Mutating a minibinder against a Flavobacteriaceae NlpE-like protein

The target was an NlpE-like protein from Flavobacteriaceae, possibly a single domain of it.

Target sequence: MKSKNIIQIVMVAFFMLTLSSFKNIQNAKTITAVFDGAEDYGYNFIFTNDDEDERTITFQNINNDVLKSFDLNSDALIGTKMKVTYTTEILVEEDEDGFEIETEASTITKLEKVK

Starting minibinder: SLKELAEKIAEKMEEKFPDIKKLSIEIPPGKSSEPNGVKFVYSPNENELEATINLNGEEVKIKIEGDFTPKEWEKVMAELKKIVKEELEKYLNQ

Predicted starting complex, target first:
């Protein structure tokens, strides 16, 4: 198998796995963070922990009802401080070399503006 | 040994990605019941990528931590997979 075909197969398998194979982790988490914009790989937020300046957390998916209330696909909400509730799922796939690839993917399930 | 294999993989990864924040190798005690294989776990919100190699009841874990963007992690993972494949093939053919 050519190496460029392996990259294309991984990208296609990711789309197929979002339709057919998820291992769902039901525990929701909530953080307070500032929206930093959308990219092709997800929705970026910045939060500050006690001993570090800033860290980026990226959410790969967002529930449709939340997106209808807070349009994160535009620049309008960049800089908005939000309380973000999310769940994390494990996407499982196997590549052509027989390697098992587990990717943690986070979905925004609730957003609230903070001050 | 599987430890030496992991150390070689780690050395090559550090040469390729000097911005890796931390690289650790873990050898869990006891014998593994897992089948032979390689597993990669990417945890973007923990800024980490872990490779686990199981071979004939032995297990080694290579964990990489870094402040990489998702696009940078894609490159790190692609290179780790390549190096693991190459070094494991050499190990199995010796």
């Amino acid at each position: 198998m050519k190496s460029k075909n392996i990259i294309q197969i991984v990208m296609v398998a990711f789309f197929m796995l979002t339709l057919s194979s998820f291992k769902n982790i039901q525990n929701a988490k909530t953080i307070t963070a500032v929206f930093d914009g959308a990219e092709d790989y997800g929705y970026n937020f910045i939060f500050t922990n006690d001993d570090e300046d800033e860290r980026t957390i990226t959410f790969q998916n967002i529930n449709n009802d939340v997106l209808k209330s807070f349009d994160l696909n535009s620049d309008a909400l960049i800089g908005t401080k939000m309380k973000v509730t999310y769940t994390t799922e494990i996407l499982v796939e196997e590549d052509e070399d027989g390697f098992e690839i587990e990717t943690e993917a986070s979905t925004i399930t609730k957003l609230e503006k903070v001050k | 040994s599987l430890k030496e294999l992991a150390e070689k993989i780690a050395e090559k990864m550090e040469e390729k990605f000097p911005d890796i924040k931390k690289l650790s190798i873990e050898i869990p005690p006891g014998k593994s019941s897992e089948p032979n294989g390689v597993k990669f776990v990417y945890s973007p919100n923990e800024n980490e990528l872990e490779a686990t190699i199981n071979l004939n009841g032995e297990e080694v874990k290579i964990k990489i931590e870094g402040d990489f963007t998702p696009k940078e992690w894609e490159k790190v993972m692609a290179e780790l997979k390549k190096i693991v494949k190459e070094e494991l093939e050499k190990y199995l053919n010796q």

All structures and binding changes described here came from a computational model, and none was observed experimentally.

The first mutant combined N45M, in the loop after the binder's second strand, with K81R, in its second helix. Predicted binding was stronger. N45 had touched target I57 and hydrogen-bonded to T58 and S106. M45 formed a backbone hydrogen bond with T58 and spread across I57, F59 and Y86, a largely nonpolar patch suited to methionine. R81 gave up the lysine's contact with target F99, but kept the salt bridge to D95 and added one to E96. Either mutation could have helped, and both were carried forward.

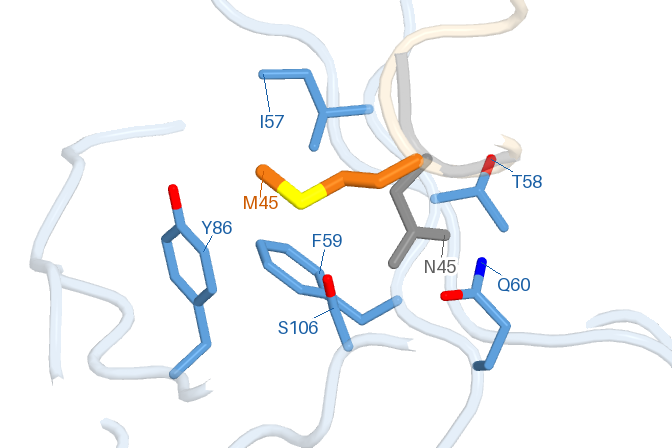
N45M near target I57, T58, F59, Y86 and S106, with the old side chain gray, the new one orange and target residues blue. Each close-up shows one of several predicted models, with close polar atoms joined by dashes; some don't hold up in repeat predictions, and the text doesn't count them.

V41E, in the second strand, was paired with K85Y, in the second helix. Predicted affinity fell sharply, and the model could not place the binder reliably. V41 had rested against target E102, where a glutamate would face a like charge, and tyrosine could not replace the salt bridge from K85 to target D97. Both were plausible costs, and the pair was dropped.

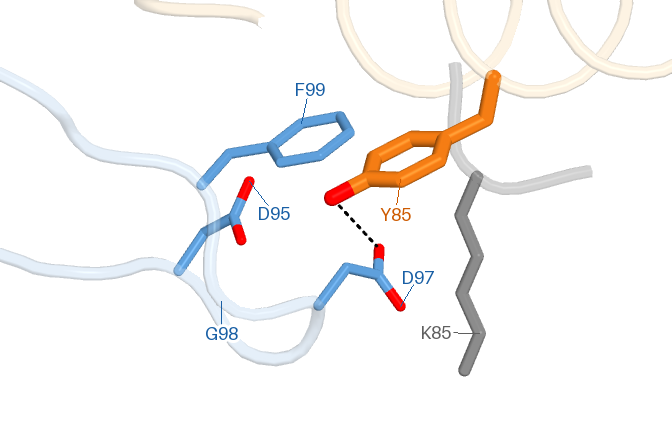
K85Y with target D95, D97 and F99.

Next came F40L in the second strand, E46F in the following loop, and R81L. The modelled interface improved. L40 kept the backbone hydrogen bonds to target E100 and E102 but lost the contact with F99, which binder L81 and V84 now touched. L81 surrendered the arginine's salt bridges, although binder K85 picked up target D95. F46 exchanged a salt bridge with target R55 for a backbone hydrogen bond to it and packing against both R55 and I57. The individual contributions were unresolved, and this mutant became the best design so far.

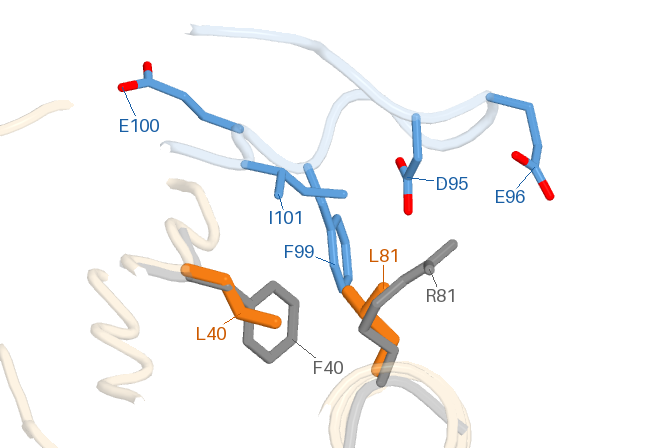
F40L and R81L near target D95, E96, F99, E100 and I101.

A mutant carrying V38R, in the second strand, and F46Y scored below the best design so far and was set aside. R38 retained the valine's contacts with target F99 and E100 and added a hydrogen bond to the D97 backbone, while Y46 made the same contacts as phenylalanine. Binder K85, however, lost touch with target D95 and F99, perhaps because the long arginine disturbed that corner.

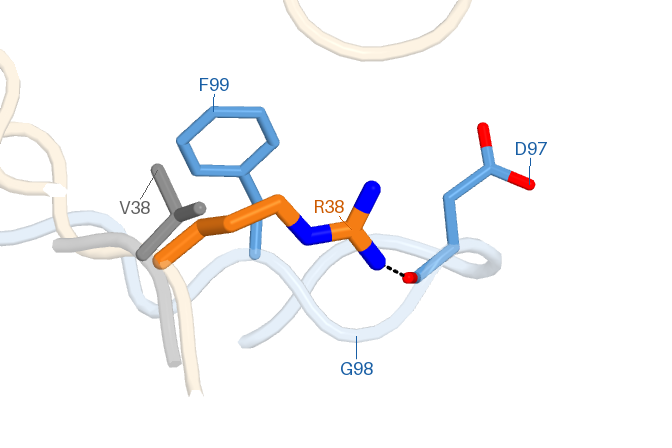
V38R beside target D97, G98 and F99.

P28G, in a binder loop, left predicted binding essentially unchanged. Neither residue made a lasting contact with the target, and proline was retained.

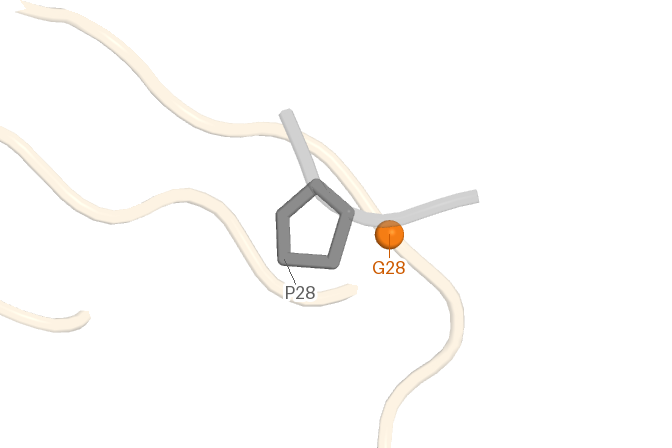
P28G, with no target residue close enough to be drawn.

K85F was predicted to diminish binding greatly. The lysine had formed salt bridges with target D95 and D97 while lying against F99. Phenylalanine still touched F99 and reached target I7, but the binder shifted and its V84 came away from F99. Aromatic packing apparently could not substitute for a positive charge beside these aspartates, so K85 stayed.

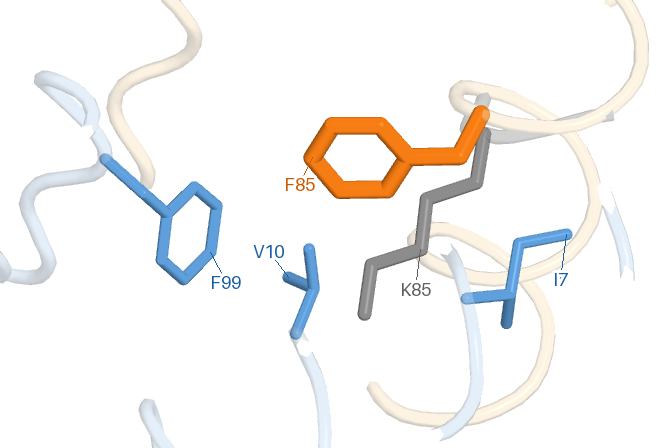
K85F with target I7, V10 and F99, the old binder laid onto the new pose.

With Y42E, in the second strand, the modelled interface deteriorated badly. The glutamate preserved the backbone hydrogen bonds to target E102 and E104, still touched T103 and even hydrogen-bonded to it. Binder P44, though, lost its contacts with target Q60 and E104. An extra negative charge along this acidic strand may have been unfavorable, or the ring may have supported the neighboring loop. Y42 was kept.

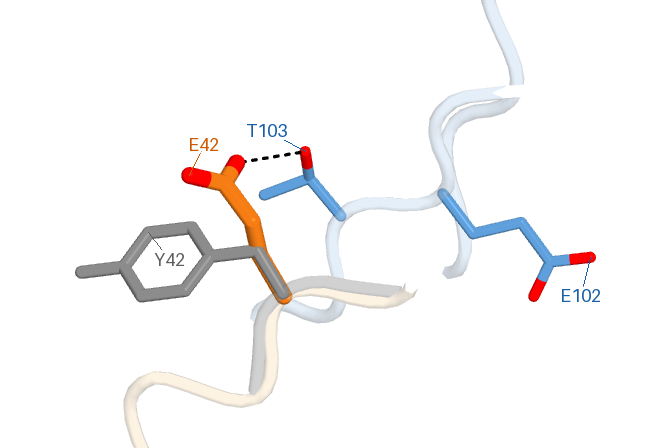
Y42E alongside target E102 and T103.

L40F was then combined with E48Y, in the binder's third strand, and P70N, in its second helix. Predicted binding was far weaker, and no trustworthy arrangement of the complex emerged. The mutations removed the glutamate that paired with target R55 and the proline that sat against target Y41. Earlier designs had accommodated F40, so suspicion fell more on the other two, but none was carried forward.

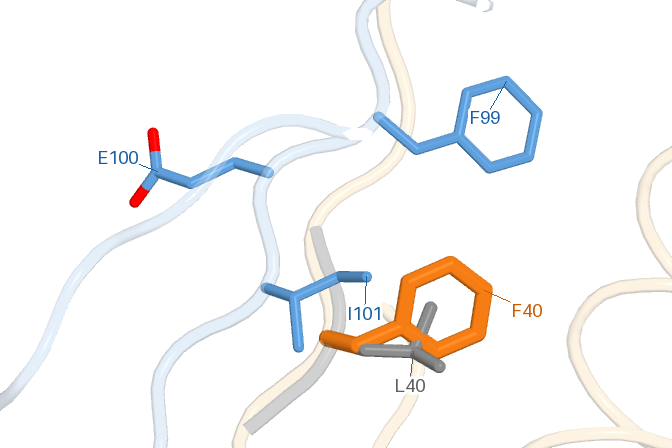
L40F near target F99, E100 and I101, the mutant laid onto the earlier design's pose.

P70V on its own scored far below the best design so far. Valine touched target Y41 just as proline had, so the contacts did not explain the loss. Proline's rigid ring may have set the local shape of the helix, and it remained in place.

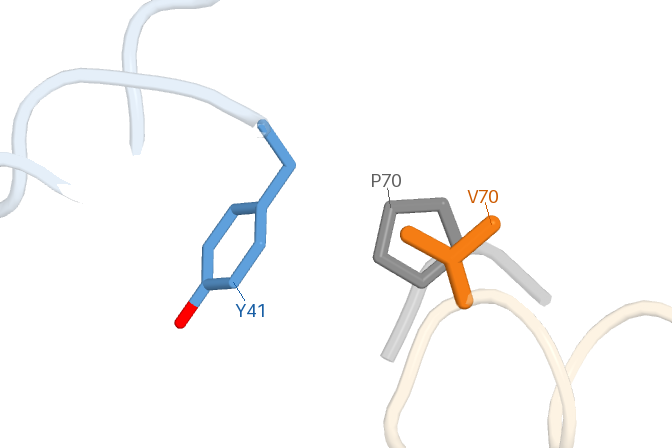
P70V next to target Y41.

L81R put arginine back in the second helix, and predicted affinity rose. Leucine had offered only contact with target F99, whereas arginine formed salt bridges with D95 and E96. Binder K85 lost its own bridge to D95, and binder L40 now packed against target F99 and I101. The arrangement seemed to satisfy the acidic loop while keeping the nonpolar patch covered. It also suggested that the earlier triple mutant had gained through F40L, E46F or both. This became the best design so far.

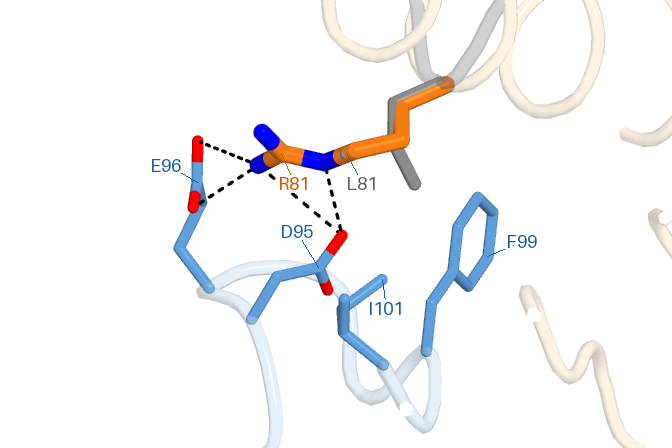
L81R with target D95, E96, F99 and I101.

Together, V41I, R81E and K85L were predicted to diminish binding severely. I41 extended the valine's contact from target E102 to E104. E81 touched target F99 but brought a negative charge close to D95 and D97, and L85 kept the lysine's packing without its salt bridge. Losing both positive charges and introducing repulsion was the likeliest explanation, though no mutation was isolated. All three were discarded.

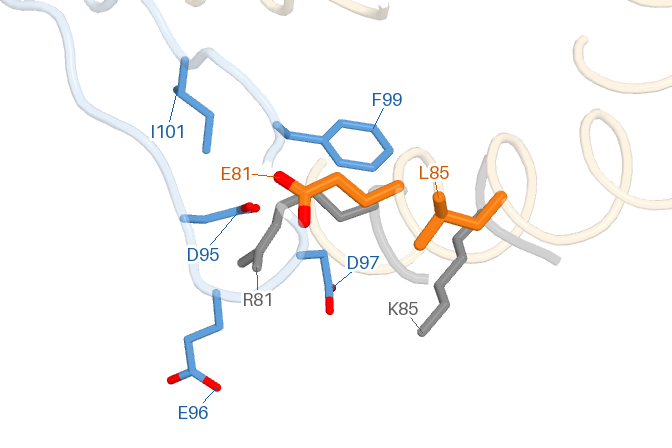
R81E and K85L near target D95, E96, D97 and F99.

V41L with P70D gave weaker predicted binding and was not kept. L41 reached target E104 as well as E102, but D70 no longer held the contact with target Y41, and binder L40 lost F99. The extra reach at position 41 apparently did not offset these losses.

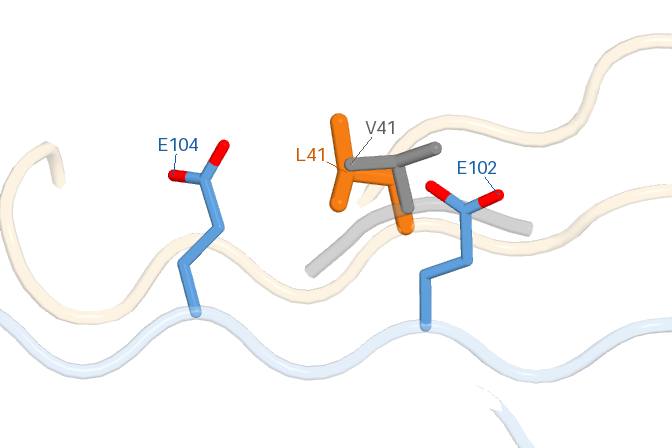
V41L beside target E102 and E104.

When Y42D was paired with K85S, predicted affinity fell steeply and the binder's placement became uncertain. Aspartate put a negative charge where Y42 had paired with target E102 and E104, and the short, neutral serine could not form the lysine's salt bridge with target D97. Both echoed earlier losses at these positions, and neither was retained.

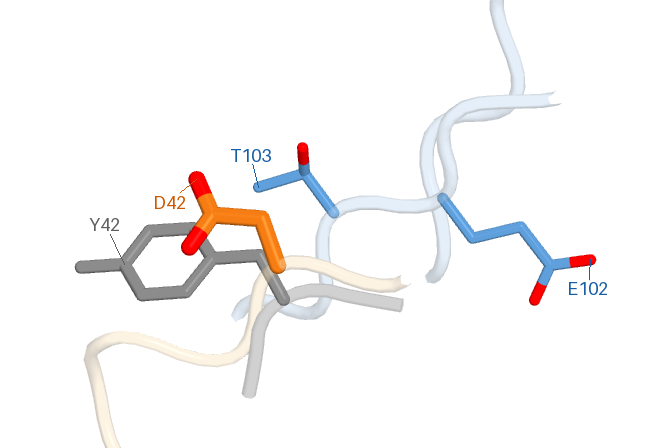
Y42D near target E102 and T103, the mutant laid onto the earlier design's pose.

V38F and K39N, neighbors in the second strand, made the modelled interface deteriorate greatly. V38 had packed against target F99 and made a backbone hydrogen bond to E100, but F38 contacted target F14 and F15 instead. N39 lost the lysine's contact with E100 and only grazed E102. Binder L40 also lost its backbone bond to E100, and R81 its salt bridge to E96. This end of the strand pairing appeared to have frayed, and the mutant was dropped.

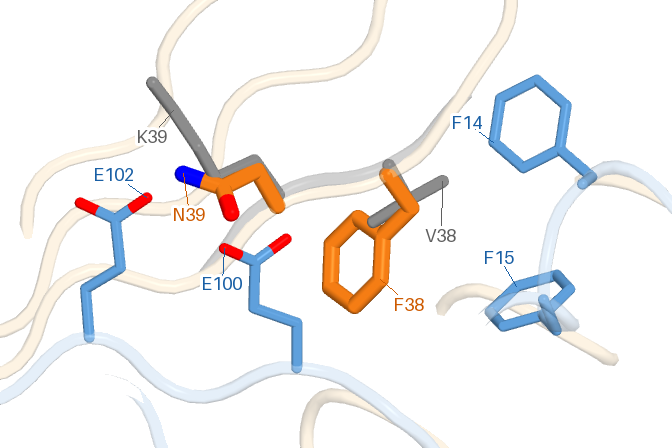
V38F and K39N with target F14, F15, E100 and E102, the old binder laid onto the new pose.

A mutant with L40E, the loop mutation P44S and R81V scored far below the best design so far. E40 kept its backbone hydrogen bonds but lost the packing against target F99 and I101, and V81 made no consistent target contact. S44 hydrogen-bonded to target Q60 and E104, which proline had only touched, but the binder moved and its S43 lost a hydrogen bond to E104. The new polar contacts probably could not repay the lost packing and salt bridges, and the mutations were not adopted.

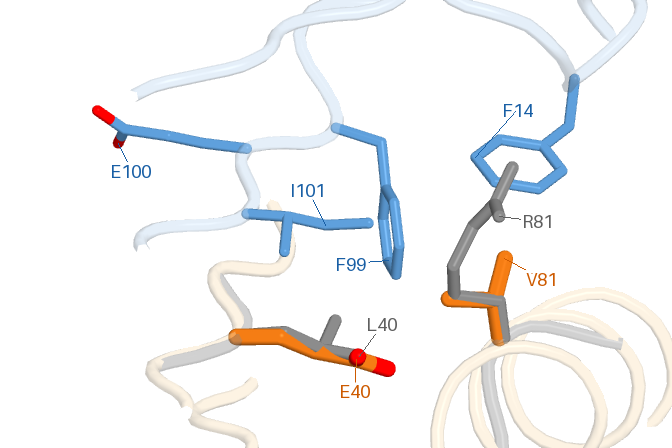
L40E and R81V near target F14, F99, E100 and I101, the old binder laid onto the new pose.

V84I, in the second helix, made no appreciable difference to predicted affinity. Both side chains lay against target F99, and binder R81 now touched it too. The extra carbon seemed to be tolerated without benefit, so valine stayed.

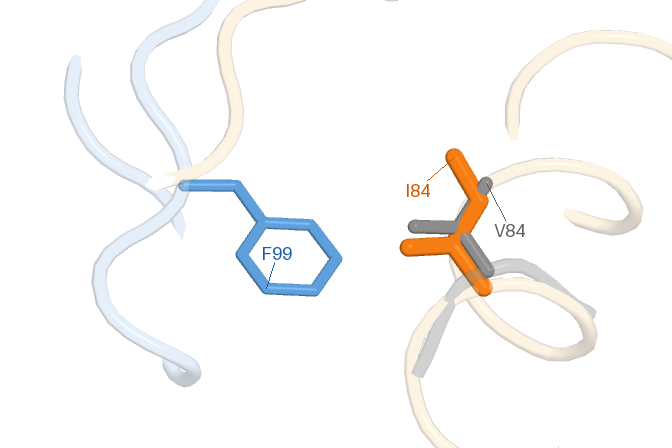
V84I against target F99.

F46E restored the starting residue in the loop, and predicted binding was much weaker. Glutamate regained the salt bridge with target R55 but lost the backbone hydrogen bond and the packing against R55 and I57. The ring's cover over isoleucine and the arginine side chain appeared to be worth more than a charge pair, especially as binder E48 already paired with R55. F46 was retained.

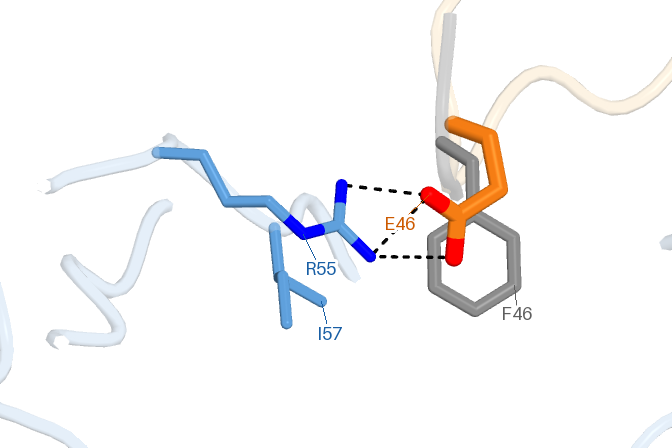
F46E with target R55 and I57.

A6G in the first helix, S43K in the second strand and M45Q in the loop together scored about level with the best design so far. Position 6 made no regular target contact either way. K43 replaced the serine's hydrogen bond to target E104 with packing. Q45 kept the backbone bond to target T58 and hydrogen-bonded to E104, but lost I57, F59 and Y86. Binder K39 gained a salt bridge to target E100, while F46 lost its packing and E48 its salt bridge with target R55. Gains and losses may have cancelled, and the mutations were not carried forward.

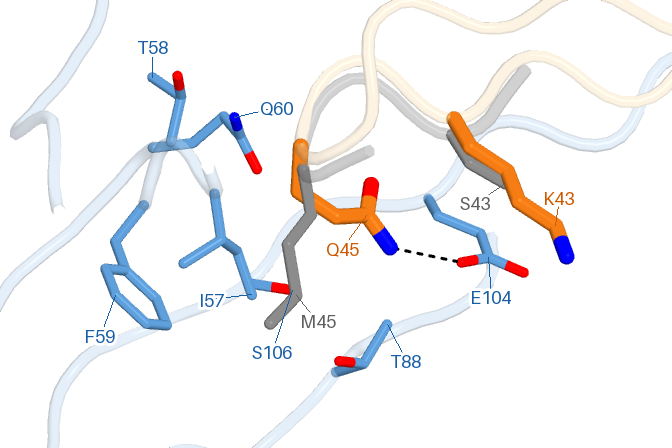
M45Q and S43K near target I57, T58, F59, E104 and S106.

The best design overall carried F40L, N45M, E46F and K81R. Its predicted binding was far stronger than that of the starting design, and its interface was modelled with confidence.

Final minibinder: SLKELAEKIAEKMEEKFPDIKKLSIEIPPGKSSEPNGVKLVYSPMFNELEATINLNGEEVKIKIEGDFTPKEWEKVMAELRKIVKEELEKYLNQ

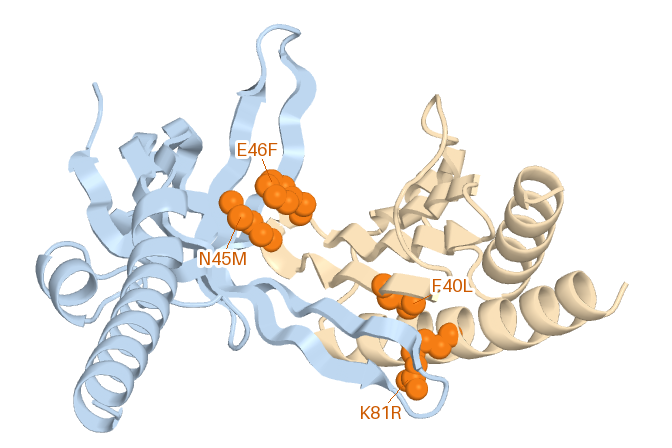
The final complex, with the target pale blue, the binder pale orange and side chains that differ from the start as orange spheres.

The predictions favored a binder strand that paired through positions 38, 40 and 42 with the backbone of target E100, E102 and E104. Medium-sized nonpolar side chains at binder 38, 40 and 84 covered target F99, with L40 also reaching I101. Tyrosine was preferred to glutamate at 42, and every mutant that added an acid along this strand fared poorly, though most carried other mutations too.

The target's acidic D95, E96 and D97 favored long, positive side chains, namely arginine at binder 81 and lysine at 85. Target R55 and I57 favored phenylalanine at binder 46, with E48 supplying the salt bridge. M45 covered target I57, F59 and Y86, although a mutant containing glutamine there did about as well. Proline was favored at binder 70, against target Y41. The predictions argued against replacing that proline, removing the positive charges facing the acidic loop, or trading the ring at 46 for a charge pair.